# Antibody substitutions at an acidic site on a DUF2267 protein

An acidic protein surface poses a chemical problem: a binder must cover its nonpolar patches while paying for the water stripped from nearby carboxylates. The site considered here, on a bacterial DUF2267 domain-containing protein, mixed glutamates and aspartates with aliphatic residues across helices and loops, and the binder was an antibody Fv. All structures and binding changes were computed, and none was confirmed experimentally.

Target sequence: MNFEKYVANGNLFLKELAEELGVPGDKDRAGRILRAVLHALRRRLTPEEFLDLLAQLPMCIKAIAVDGWRITESPDKSIKHVEDLIHAVMEEDRRTAARDLGNEQHAKEAIKAVIRVIKRHVSDGEIKDVEAELPKQLREFIEEA

Starting design: VH: QVQLQESGPGLVKPSETLSLTCTVSGFSISNSTLHWVRQAPGKGLEWLGVIALSVIKHYNTPFTSRLTISVDTSKNQFSLKLSSVTAADTAVYYCARAKSGSFAHWGQGTLVTVSS VL: EIVLTQSPDFQSVTPKEKVTITCRASQSVDKYLHWYQQKPDQSPKLLIKHASEPASGIPSRFSGSGSGTDFTLTINSLEAEDAATYYCQQSIKFPWTFGQGTKLEIK

Numbering was sequential along each chain. Antibody residues are prefixed VH or VL, and unprefixed residues belong to the target. Each design was built on and compared with the working design, the best up to that point.

## 1. VL W96Y

VL W96Y was predicted to bind better and became the working design. Tryptophan at this CDR-L3 position had rested against E48, and tyrosine kept that contact while adding a hydrogen bond. VH H35 also gained a hydrogen bond to E48, although VH S100 lost one to D129. The smaller ring may have given the target's glutamate more room to meet polar partners.

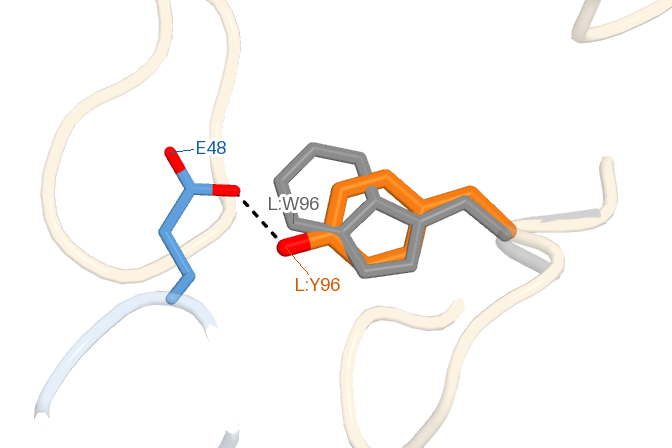
VL W96Y near E48, with the old side chain gray, the new one orange and the target residue blue. Dashes in these pictures mark polar contacts in a single prediction; the description keeps to bonds found in a majority of the models.

## 2. VL Y32F

With VL Y32F in CDR-L1, predicted binding improved, and the substitution was kept. Both rings lay against T46 and E133, while elsewhere VH N31 gained contact with A55. Removing the hydroxyl may have lowered the cost of shielding the ring from water.

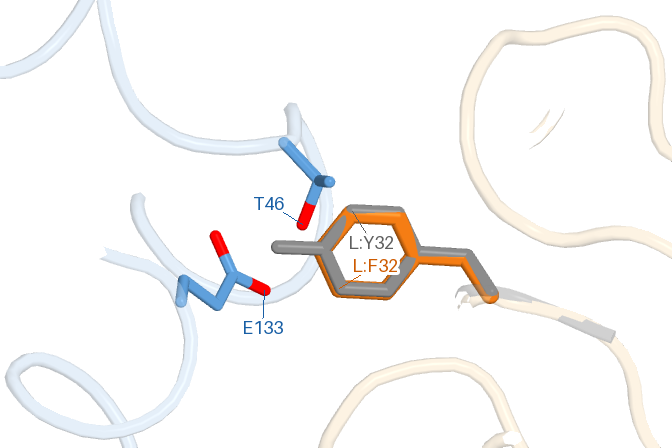
VL Y32F with T46 and E133.

## 3. VL K31L

VL K31L was predicted to bind worse and was dropped. The CDR-L1 lysine had donated a hydrogen bond to the backbone of A132. Leucine, shorter and without a side-chain donor, found no lasting contact, which probably explained the decline.

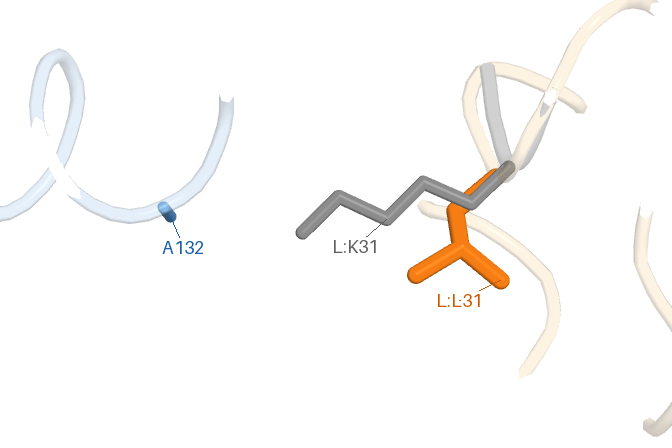
VL K31L with A132.

## 4. VH S100R

VH S100R, in CDR-H3, worsened predicted binding and was set aside. Serine had formed a hydrogen bond with E49 and, through its backbone, another with D52; arginine merely leaned against D129. VH K99 also lost salt bridges to E126 and D129, and VL K31 lost its bond to A132. Despite its complementary charge, arginine seemed too bulky for this polar network.

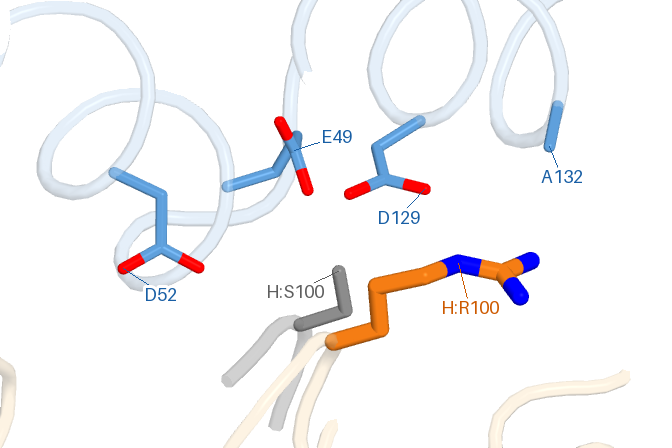
VH S100R with E49, D52, D129 and A132.

## 5. VL F94I

The design carrying VL F94I was predicted to bind far worse and was discarded. Isoleucine still touched P47 and I71 from CDR-L3, but VH I56 lost contact with L51 as VH H58 gained contact with T72. These shifts did not clearly explain so large a loss, although a branched side chain may have covered the patch less well than a flat ring.

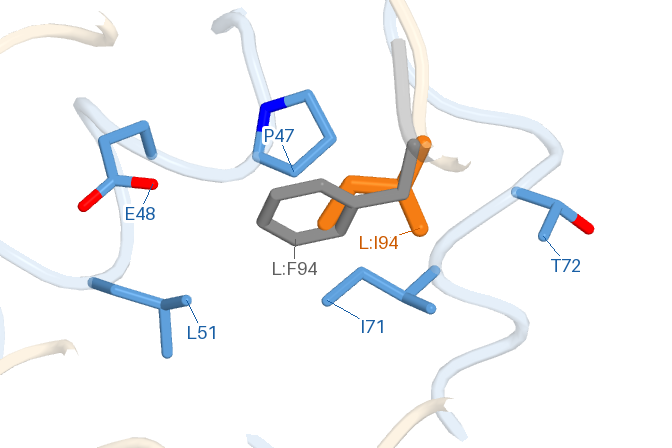
VL F94I with P47, E48, L51, I71 and T72.

## 6. VL Y96E

VL Y96E was predicted to bind better and was carried forward. Glutamate stayed against E48 but replaced the hydrogen bond with a close approach of like charges, which is normally unfavorable. Elsewhere, hydrogen bonds formed between VH N31 and K62 and between VL K93 and the S74 backbone, and VL F94 reached E48. VH T33 drew back from E48, as did VH H58 from I71.

The direct contacts did not explain the gain. Predicted binding improved as this side chain shrank from tryptophan to tyrosine to glutamate, so space may have mattered more than charge.

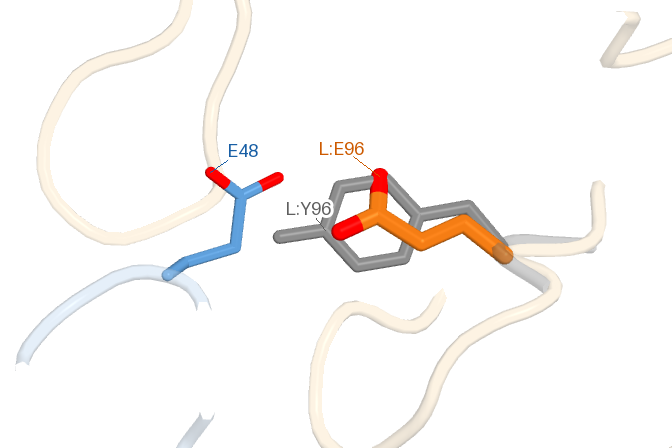
VL Y96E with E48.

## 7. VH T33N

VH T33N left predicted binding about the same and was not adopted. The CDR-H1 threonine had only grazed E48, L51 and D52, whereas asparagine formed hydrogen bonds with D52 and with both the side chain and backbone of E48. VH H58 regained contact with I71, and VH N31 lost its bond to K62. That loss, together with desolvation, may have offset the new bonds.

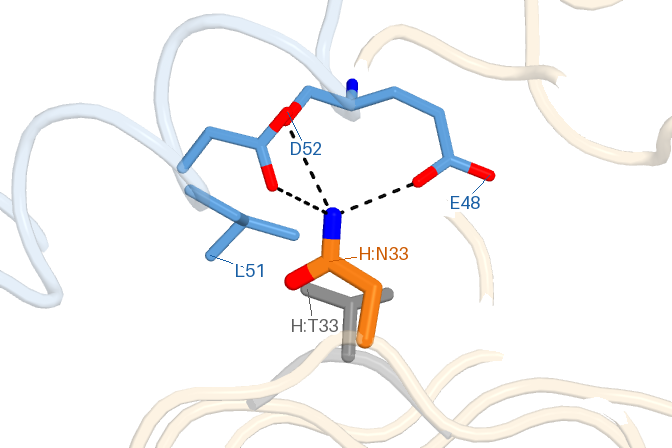
VH T33N with E48, L51 and D52.

## 8. VH T33N and VH H58A

Together, VH T33N and VH H58A were predicted to bind better, and both entered the working design. Asparagine again replaced threonine's marginal contacts with hydrogen bonds to E48 and D52. In CDR-H2, histidine had skimmed I71 and T72, and alanine only brushed I71. The bonds from VH N31 to K62 and from VL K93 to S74 were lost.

Comparison with design 7 suggested that removing the imidazole helped when the asparagine was present. The contacts offered no clear reason, and alanine was not tested alone.

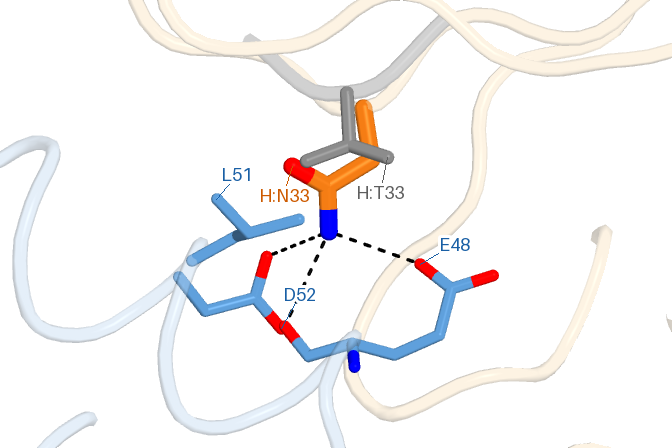
VH T33N, one of the paired substitutions, with E48, L51 and D52.

## 9. VL F94I

In this new background, VL F94I was again predicted to bind far worse and was rejected. Phenylalanine had spanned P47, E48, L51 and I71. Isoleucine retained P47 and I71 and added T72, but no longer reached E48 or L51. The repeated result supported a need for the broad aromatic face.

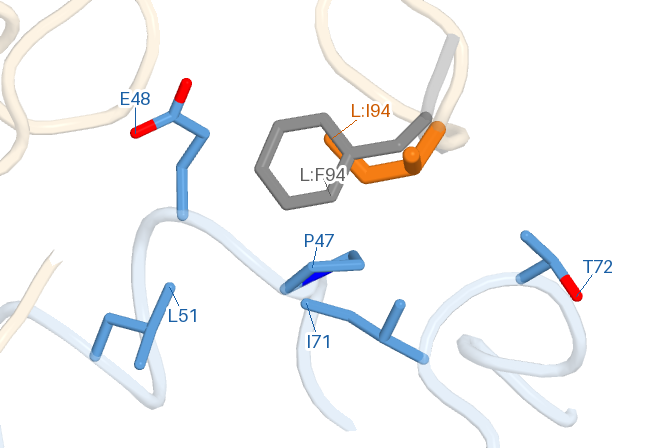
VL F94I among P47, E48, L51, I71 and T72.

## 10. VH G101Y

VH G101Y made predicted binding far worse and was not kept. The CDR-H3 glycine had made only glancing contact with E48. No reliable bound structure emerged with tyrosine, so its contacts could not be interpreted. Crowding or the loss of glycine's backbone freedom was a plausible cause.

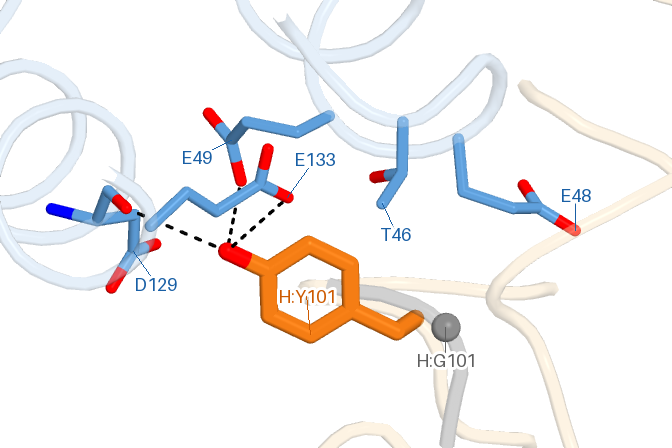
VH G101Y with T46, E48, E49, D129 and E133.

## 11. VH G101N

VH G101N was predicted to bind worse, so glycine stayed. Asparagine added hydrogen bonds to T46 and E133, but neighboring VH S100 lost its bonds to E49 and D52, and VL E96 no longer rested against E48. Taken with design 10, this suggested that a side chain here disturbed the loop's fit, even when it found partners of its own.

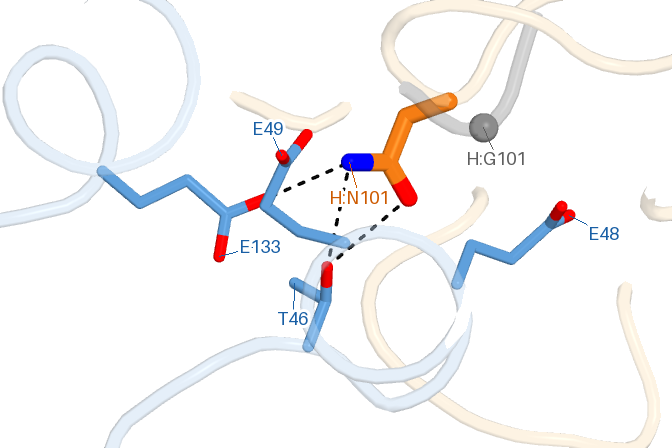
VH G101N with T46, E48, E49 and E133.

## 12. VH L53N and VL I92Y

Combining VH L53N with VL I92Y gave far worse predicted binding, and neither was retained. The CDR-H2 leucine had covered L51, L54, A55 and K62. Asparagine kept the last two and bonded to the L51 backbone, but gave up nonpolar contact with both target leucines. In CDR-L3, tyrosine preserved isoleucine's contact with P75 and added K77, while VL K93 also met P75. Lost hydrophobic burial was a plausible cause, but the two substitutions could not be separated.

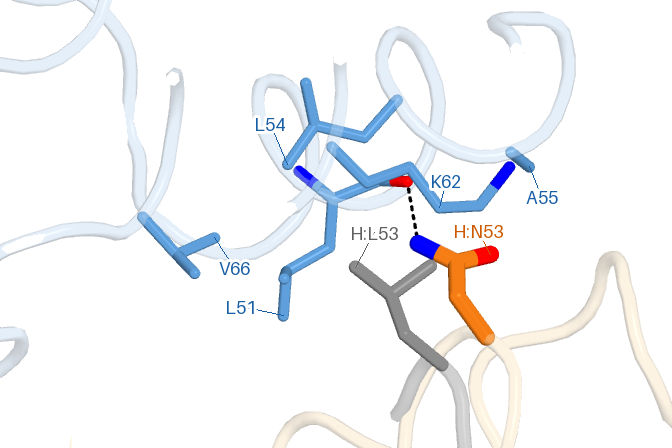
VH L53N with L51, L54, A55, K62 and V66.

## 13. VL S91G

VL S91G was predicted to bind far worse and was discarded. Serine and glycine alike scarcely reached T46 and E48, so target contacts did not account for the result. Glycine may have loosened CDR-L3, the loop that also carried VL F94.

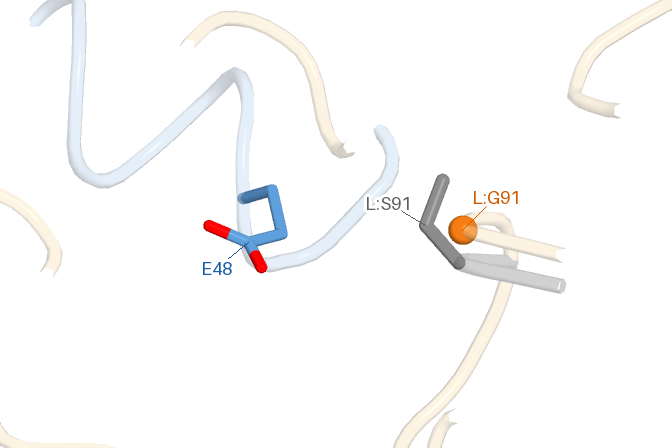
VL S91G with E48.

## 14. VH N31F

Predicted binding was essentially unchanged by VH N31F, and the working design stood. Both side chains met A55 from CDR-H1, and elsewhere VL K93 gained a hydrogen bond to the T72 backbone. The larger ring apparently found little additional surface to bury.

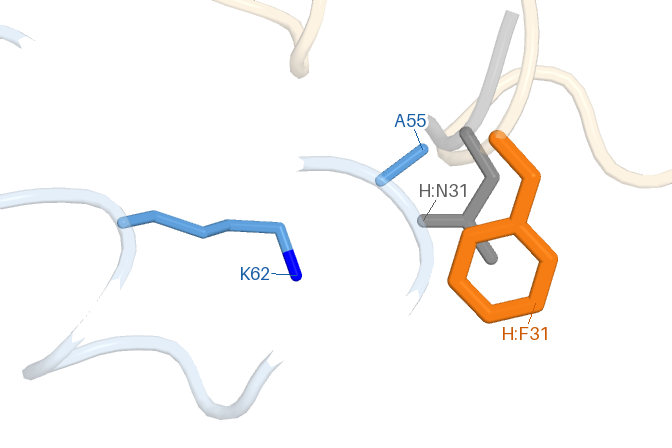
VH N31F with A55 and K62.

## 15. VL F32Y

The reversion VL F32Y was predicted to bind worse, so phenylalanine remained. Tyrosine kept the contacts with T46 and E133 and added a hydrogen bond to the E133 backbone. Consistent with design 2, that bond seemed not to repay the cost of burying the hydroxyl.

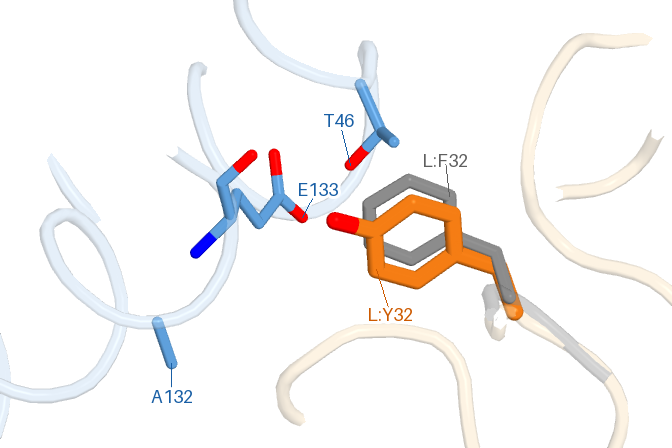
VL F32Y with T46, A132 and E133.

## What the predictions favored

Design 8 was the best overall and was predicted to bind far better than the start, with a confidently modelled interface. It carried VH T33N, VH H58A, VL Y32F and VL W96E.

Final design: VH: QVQLQESGPGLVKPSETLSLTCTVSGFSISNSNLHWVRQAPGKGLEWLGVIALSVIKAYNTPFTSRLTISVDTSKNQFSLKLSSVTAADTAVYYCARAKSGSFAHWGQGTLVTVSS VL: EIVLTQSPDFQSVTPKEKVTITCRASQSVDKFLHWYQQKPDQSPKLLIKHASEPASGIPSRFSGSGSGTDFTLTINSLEAEDAATYYCQQSIKFPETFGQGTKLEIK

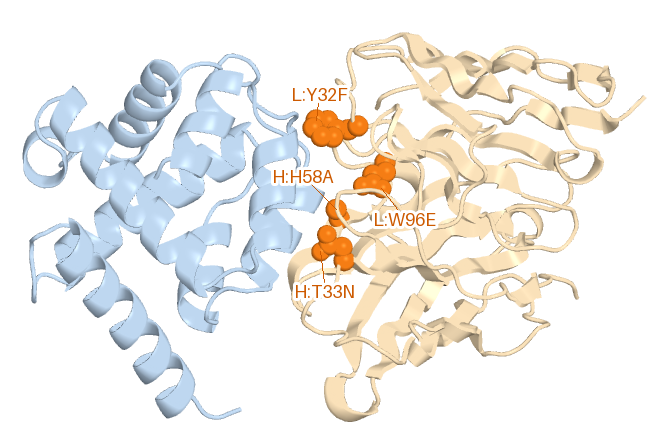
The final complex, with the target pale blue, the binder pale orange and side chains differing from the start as orange spheres.

The predictions favored nonpolar coverage around a compact polar center. VL F94 needed its ring over P47, L51 and I71, and VL F32 did better without a hydroxyl. VH A52, VH L53 and VH I56 supplied aliphatic contacts around L51. Near E48, E49 and D52, the preferred design used modestly sized hydrogen-bonding residues at VH N33, VH H35 and VH S100, with glycine at VH 101. Smaller side chains were favored at VL 96 and, alongside VH N33, at VH 58. VL K31 provided a donor for the A132 backbone, while VH K99 and VL D30 formed salt bridges with E126 and K77.

The predictions argued against adding bulk at VH 100 or VH 101, removing the VL S91 side chain, or pairing VH L53N with VL I92Y. Neither added positive charge nor an extra hydrogen bond reliably improved predicted binding to this acidic site.